Designing a minibinder against a VapC family toxin

The target is a type II toxin-antitoxin system VapC family toxin from a Chloroflexota bacterium, with the sequence: MDEQIARAVSISFDTSALIYYLEKIQPYRAWLEPVIESMVAGRRWAFLSVIAEAELLVLPMRQGNREALDRLESLLTHSSITIVSLDRELAANAASFRARLNVSLMDAIIVATAVASGCDALIGNDRTCARRVTDIPYVYLDEVVGERPA

The starting design is a 75-residue minibinder with the sequence: SEREEYERKLRELRVMIRTLEQTQEQLEEKMERARRKGGPNAEEDIEFYSDRYDFIEKLVERAKRKIAEIERAMQ

Backbone model:
């Protein structure tokens, strides 16, 4: 397990990381499994942007997939997970991240939320964020699952 | 500029404190709900939420100390 995540007590995820876990996308699911298990066991705590929750809900809602919606509800209401609202002041911080780093607004909201929540790390799979975000340790999934850049 | 970087950090720290305090409010509500509902896991849940509350309190205090440090550096 990556050394940054081994010591992290509070973490956040981008939407891709959560999708990889929920849809069992390998090799990401195998790497994420012990992280999620530690959260369920109460050894780690996750802070998620309400925007990531919204993104996760779109497809199951479009499909009317009650089973998928129930599974999401169970995960997102877990006692080790806090859903963080997006108010005007947090949105202004996201705008600052986007202006400084030229990342997408969605990525900026996720980064700003993790920083504002005091997270030890943000787990994600966006290469631009991995290169440009320095305000919080960014655990880049493509790098940690054994893939190496050329 | 150095002053602009300090001001940006101060804004970020103030948002962090407010966000963390909002999380503490949610934890208090969860503890109250667990007390009213009861059940076989109520005491364990309350202790879990209380431990999280205390952890966040330490983060808030650290952020407040960092604000004071930056404000002194700007004098």
């Amino acid at each position: 397990m990556d050394e940054q995540i081994a010591r992290a007590v509070s973490i956040s995820f981008d939407t891709s990381a959560l999708i990889y876990y929920l849809e069992k996308i390998q090799p990401y699911r195998a790497w994420l499994e012990p992280v999620i298990e530690s959260m369920v066991a109460g050894r780690r705590w996750a802070f998620l942007s309400v925007i990531a929750e919204a993104e996760l809900l779109v497809l199951p809602m479009r499909q009317g997939n009650r089973e998928a919606l129930d599974r999401l509800e169970s995960l997102l209401t877990h006692s080790s997970i806090t859903i963080v609202s997006l108010d005007r002041e947090l949105a202004a911080n996201a705008a600052s991240f986007r202006a400084r780093l030229n990342v997408s607004l969605m990525d900026a909201i996720i980064v700003a939320t993790a920083v504002a929540s005091g997270c030890d790390a943000l787990i994600g799979n966006d290469r631009t964020c991995a290169r440009r975000v320095t305000d919080i340790p960014y655990v880049y999934l493509d790098e940690v699952v054994g893939e190496r850049p050329a | 500029s150095e002053r602009e970087e300090y001001e940006r950090k101060l804004r970020e720290l103030r948002v962090m404190i407010r966000t963390l305090e909002q999380t503490q409010e949610q934890l208090e509500e969860k503890m109250e709900r667990a007390r009213r509902k009861g059940g076989p896991n109520a005491e364990e849940d309350i202790e879990f939420y209380s431990d999280r509350y205390d952890f966040i309190e330490k983060l808030v205090e650290r952020a407040k100390r960092k604000i004071a440090e930056i404000e002194r550096a700007m004098q």

The site on the target spans strand residues such as W45, F47 and T82, loop residues including S79, S80, D87 and D135, and helical residues including E89, R100, A116 and S117. The binder meets it with two helices. At the start, the first runs from target R100 past E89 and A116 to W45, while the second lies against target V9, W45 and S79.

Every structure and binding effect described here is predicted by computation, and none is measured. Each round makes substitutions in the template, the best binder so far, and is judged against it.

Problem 1. What follows from F to Y at position 48 and R to Y at position 52, both in the second helix?

Solution. The predicted effect is negative. Binder F48 rests on target S79, while R52 lies against target W45 and hydrogen bonds to the backbone of G42. The tyrosines find new hydrogen bonds, Y48 to target W45 and S80 and Y52 to target T82, but the G42 bond goes, and binder T23, L27 and I56 leave target W45. Those losses may outweigh the gains, though neither substitution can be blamed alone. The template stays.

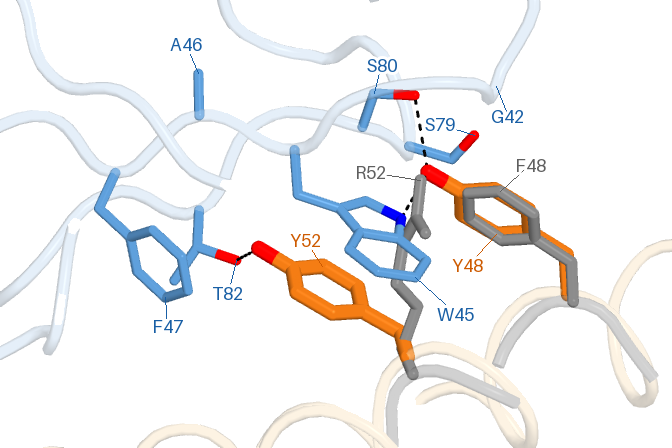
F to Y at position 48 and R to Y at position 52 near target W45, S79, S80 and T82, with old side chains gray, new ones orange and target residues blue. Only one of the repeated predictions is pictured each time, with dashes for its possible hydrogen bonds; a bond that most other predictions lack is treated as absent in the text.

Problem 2. How does the design fare with R to H at position 8, in the first helix, and F to Q at position 48?

Solution. The pair is predicted to destabilize the complex and is dropped. In the template, binder R8 lies against the like-charged target R100 and forms a salt bridge with target D135. Histidine is shorter and mostly neutral, so it may not replace that bridge, and glutamine removes the ring resting on target S79. The variant has no reliably modelled position on the target, so the cause stays open.

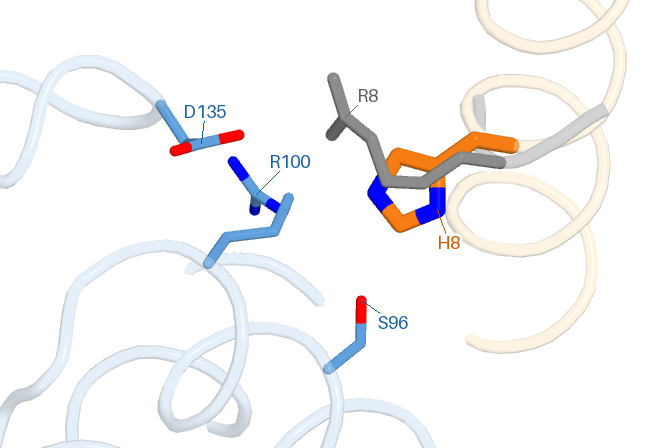
R to H at position 8, with target S96, R100 and D135.

Problem 3. What does E to L at position 12, in the first helix, do?

Solution. Its predicted effect is strongly negative. Binder E12 sits near target D135, another acid, so removing its charge might seem helpful. Yet the leucine variant cannot be placed on the target with confidence. The known contact does not explain this, although a polar side chain may suit a patch that also holds target R100. E12 stays.

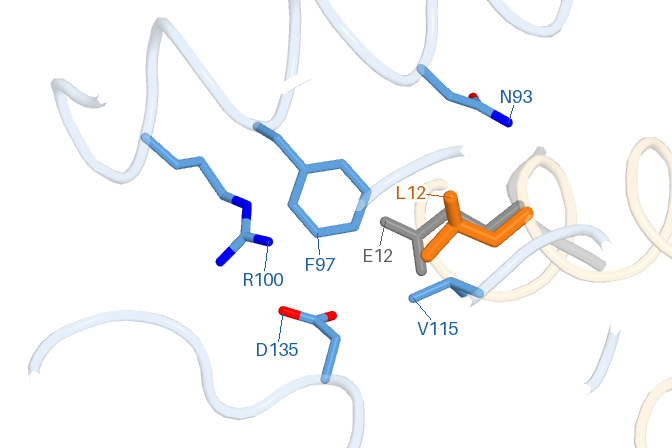
E to L at position 12, with target F97, R100, V115 and D135.

Problem 4. What comes of Q to T at position 26, in the first helix, together with R to Y at position 52?

Solution. These substitutions are predicted to destabilize the complex greatly, and neither is kept. Binder Q26 only grazes target T82 and I83, whereas R52 touches target W45 and bonds to the G42 backbone. No dependable pose emerges for the variant. Tyrosine at 52 has now appeared in two unfavorable pairs, which casts suspicion on it without isolating its effect.

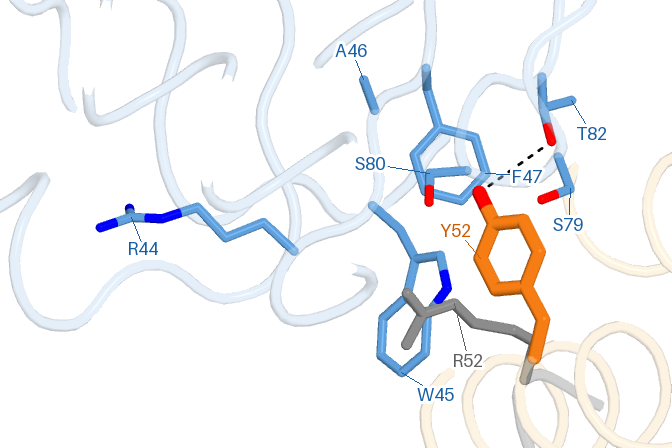
R to Y at position 52, with target W45, F47, S79 and T82.

Problem 5. What is the effect of F to N at position 48?

Solution. The predicted effect is strongly positive, and this variant becomes the template. Where phenylalanine merely leans on target S79, asparagine hydrogen bonds to target W45, S79 and S80. Its small amide can both donate and accept hydrogen bonds, which plausibly suits this serine-rich loop. The surroundings adjust too: binder D45 now bonds to target S79, and binder T23 meets target T82. Binder T23, L27 and I56 leave target W45 just as in round 1, so that loss need not be costly in itself.

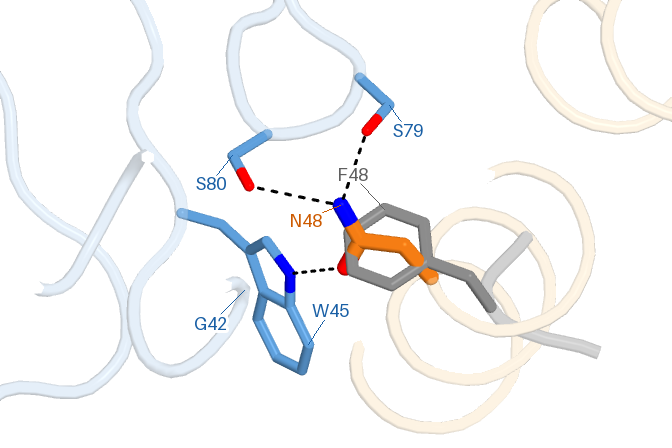
F to N at position 48, with target W45, S79 and S80.

Problem 6. What happens with Q to R at position 26 and L to A at position 59, one in each helix?

Solution. The predicted effect is neutral, so the template is unchanged. Binder Q26 brushes target T82, and L59 brushes target S117 and G118. Neither replacement holds a steady contact, though binder L20 gains one with target F47. Both positions seem to lie at the margin of the interface, with little to lose.

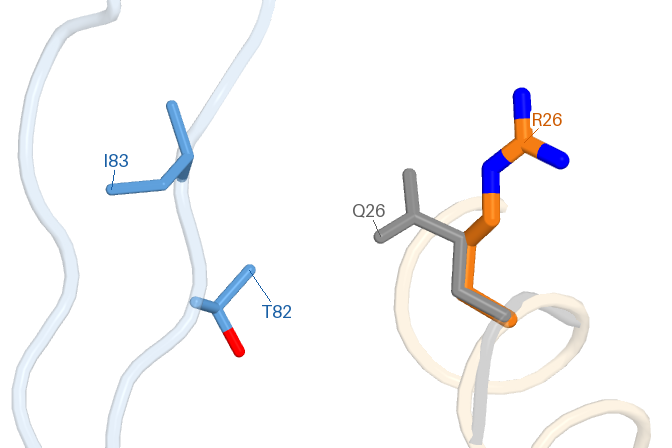
Q to R at position 26, with target T82 and I83.

Problem 7. How do R to K at position 8 and M to Q at position 16, both in the first helix, affect the complex?

Solution. They are predicted to destabilize it severely and are discarded. Lysine keeps the positive charge near target R100 but loses the snug contact that arginine makes with it. Binder Q16 touches target A116 as methionine does and adds a hydrogen bond to the backbone of target V115. The cost could come from the lost packing or from putting a polar amide against a nonpolar spot, and this round cannot separate the two.

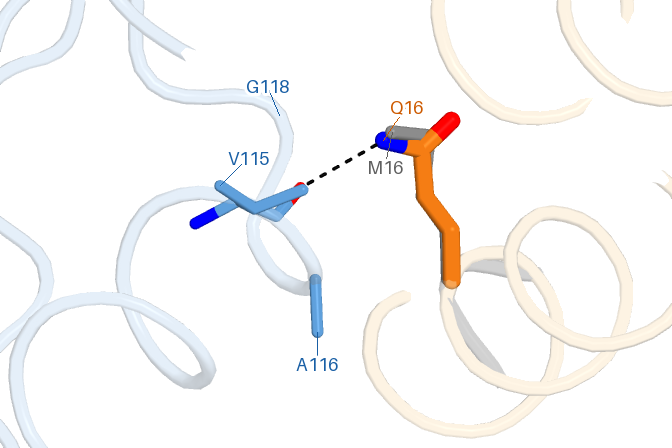
M to Q at position 16, with target V115, A116 and G118.

Problem 8. What results from N to Y at position 48?

Solution. The predicted effect is negative by a wide margin, and N48 remains. Tyrosine lies against target S79 and bonds to S80, but gives up asparagine's hydrogen bonds to target W45 and S79. Binder D45 also loses its bond to target S79, and binder T23 leaves target F47 and T82. Binder R52 regains the target G42 backbone, as in the starting design. A bulky ring here probably prevents the close polar fit that asparagine allows.

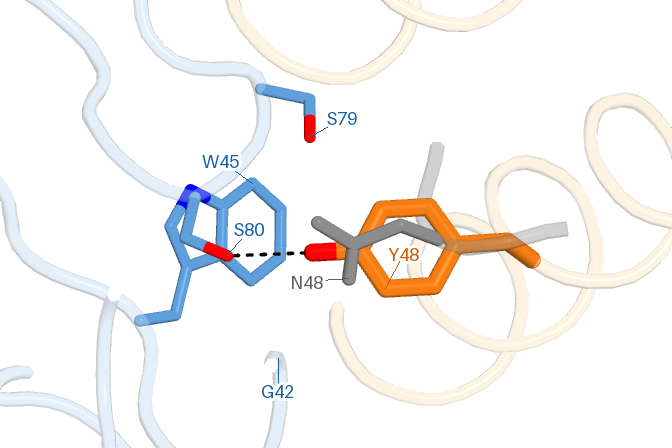
N to Y at position 48, with target G42, W45, S79 and S80.

Problem 9. What does M to F at position 16 do?

Solution. It is predicted to destabilize the complex sharply and is not adopted. Binder M16 rests on target A116, and with phenylalanine there the model finds no convincing pose. Both side chains are hydrophobic, so shape is the likelier problem: a rigid ring may not fit where a flexible chain does.

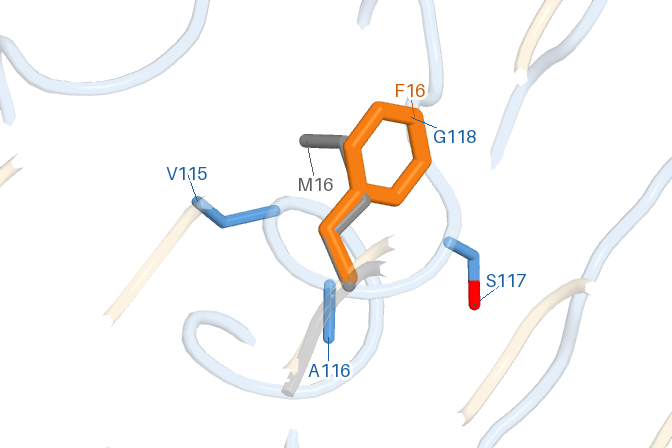
M to F at position 16, with target V115, A116, S117 and G118.

Problem 10. How does the design respond to R to K at position 18, in the first helix, and R to Q at position 52?

Solution. The pair is predicted to stabilize the complex, and both substitutions enter the template. Binder K18 preserves the salt bridges to target D87 and E89, though it no longer packs against E89. Binder Q52 keeps arginine's contact with target W45 and its bond to the S79 backbone, while letting go of target S80 and T82. Elsewhere, binder Q26 gains a hydrogen bond to the backbone of target I83, and binder T23 leaves target T82. Shorter side chains may let the helices settle better while keeping the main polar links, but neither substitution can take the credit alone.

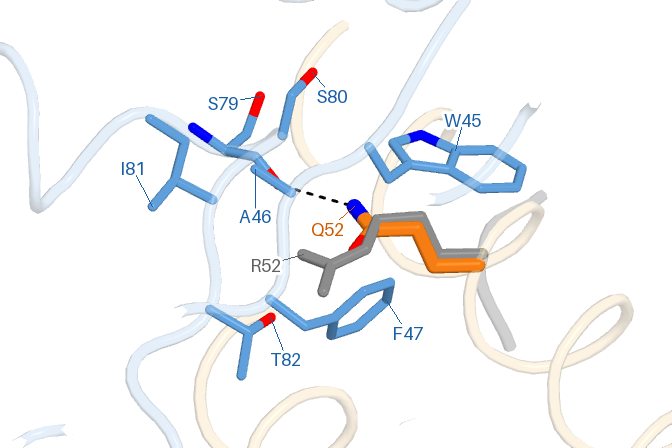
R to Q at position 52, with target W45, S79, S80 and T82.

Problem 11. What follows from K to P at position 18 and N to D at position 48?

Solution. A large negative effect is predicted, so the template stands. Proline loses the salt bridges to target D87 and E89, and it tends to disrupt helices. Aspartate keeps the hydrogen bonds to target W45, S79 and S80, but brings a negative charge close to binder D45, which loses its own bond to target S79. Proline is the more obvious suspect, although aspartate may contribute.

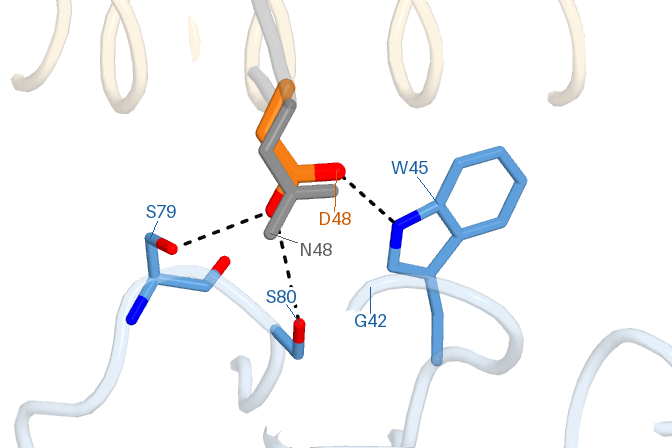
N to D at position 48, with target W45, S79 and S80.

Problem 12. What is the effect of M to A at position 16?

Solution. The complex is predicted to be about as stable as before, and M16 is retained. Even alanine reaches target A116, so methionine's length appears dispensable. Together with round 9, this suggests a tight spot that accepts a small or flexible nonpolar side chain but has no room for a ring.

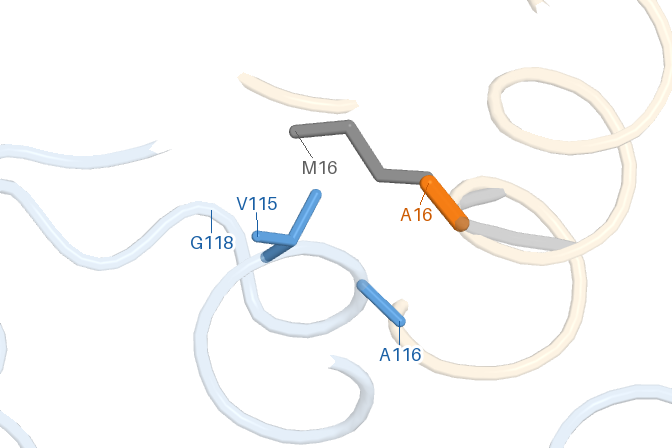
M to A at position 16, with target V115, A116 and G118.

Problem 13. What comes of Q to S at position 75, the binder's C-terminus?

Solution. The predicted effect is negligible. Neither side chain makes a lasting contact with the target, so there is presumably little to gain or lose. The template keeps Q75.

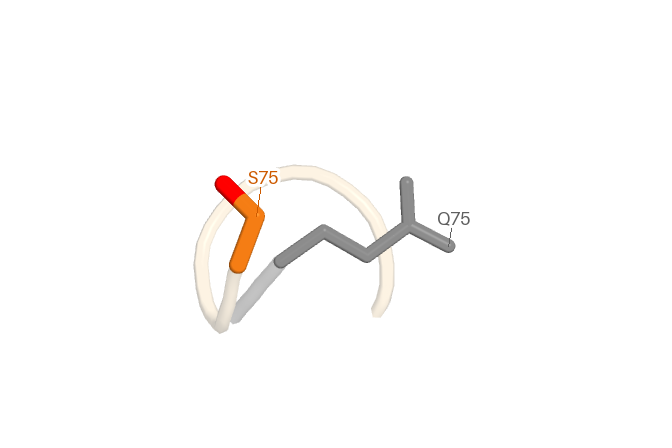
Q to S at position 75, with no target residue near enough to be drawn.

Problem 14. What happens with T to I at position 23, in the first helix, and Y to W at position 49, in the second?

Solution. Predicted stability is essentially unchanged, and the pair is not carried forward. Isoleucine extends threonine's contact with target F47 to target T82, V84 and S117. Tryptophan lies against target S79 as tyrosine does and adds a bond to its backbone, while binder Q22 gains a hydrogen bond to target D87. The contacts do not explain why these additions bring no benefit.

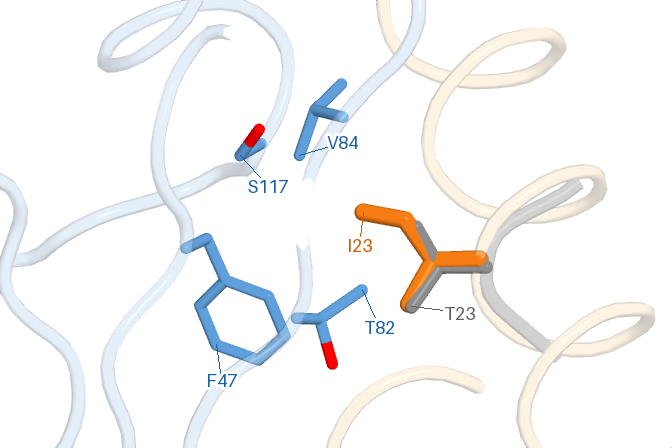
T to I at position 23, with target F47, T82, V84 and S117.

Problem 15. What does Y to W at position 49 do by itself?

Solution. Its predicted effect is neutral, and Y49 stays. Tryptophan again keeps the contact with target S79 and adds the backbone bond, which may be worth little if it only replaces a bond to water. Comparison with round 14 suggests that isoleucine at 23 is roughly neutral too.

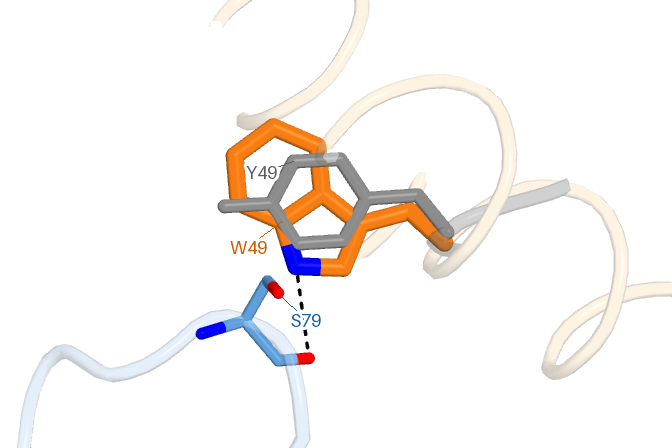
Y to W at position 49, with target S79.

Problem 16. How does F to Y at position 55, in the second helix, fare?

Solution. No appreciable change is predicted, so the template keeps F55. Either ring sits against target V9, S10 and W45, and the tyrosine hydroxyl adds a hydrogen bond to target S10. The shared ring probably supplies what matters here.

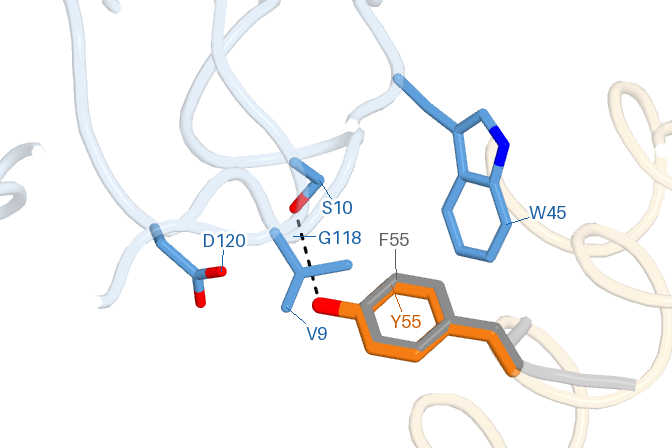
F to Y at position 55, with target V9, S10 and W45.

Problem 17. What results from L to F at position 27, in the first helix?

Solution. The substitution is predicted neither to stabilize nor to destabilize the complex, and it is left out. Binder L27 has no steady partner on the target, while phenylalanine reaches target F47. That contact may be too peripheral to matter.

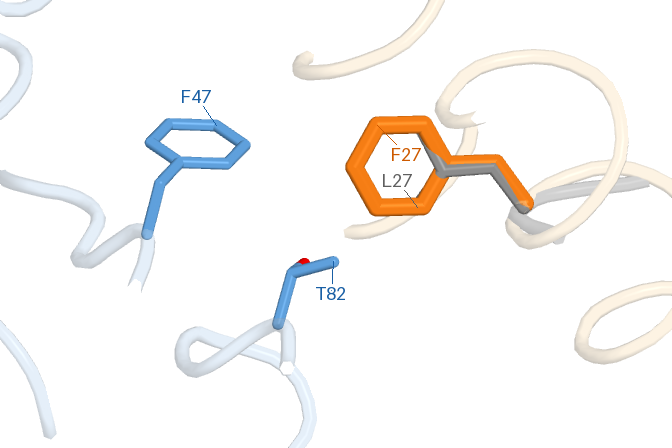
L to F at position 27, with target F47 and T82.

The best design overall is the template from round 10, carrying R to K at position 18, F to N at position 48 and R to Q at position 52. Its interface is modelled with confidence, and its predicted binding is far better than that of the starting design. Its sequence is: SEREEYERKLRELRVMIKTLEQTQEQLEEKMERARRKGGPNAEEDIENYSDQYDFIEKLVERAKRKIAEIERAMQ

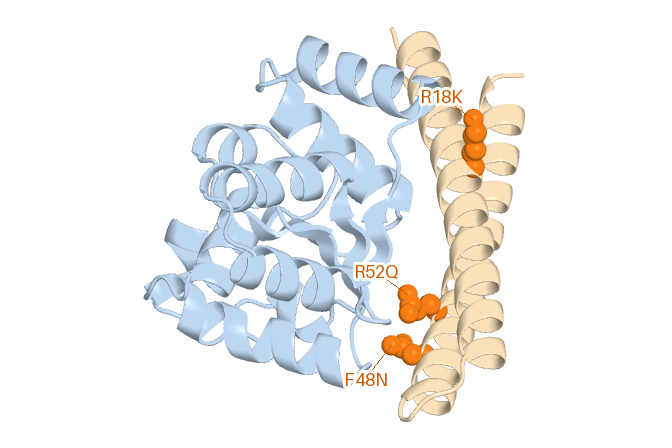
The whole final complex, with the target pale blue, the binder pale orange and the side chains that differ from the start as orange spheres.

Against this target, the predictions favor above all a small amide at binder position 48, where asparagine bonds to target W45, S79 and S80, with binder D45 and Q52 also engaging S79. They favor glutamine at 52 in combination with lysine at 18, whose positive charge faces target D87 and E89. Around these polar anchors, the best design sets binder V15 against target L90, a modest nonpolar side chain at 16 against target A116, T23 and I56 against target F47, and an aromatic ring at 55 against target V9, S10 and W45.

The predictions argue against phenylalanine or tyrosine at 48, phenylalanine at 16 and leucine in place of E12. Replacing R8, or introducing glutamine at 16, proline at 18, aspartate at 48 or tyrosine at 52, also calls for caution, though each is seen only in an unfavorable pair. Extra contacts from positions 23, 27, 49 and 55 bring no clear predicted gain, so a close polar fit at the target's serine loop appears to matter more than added bulk around it.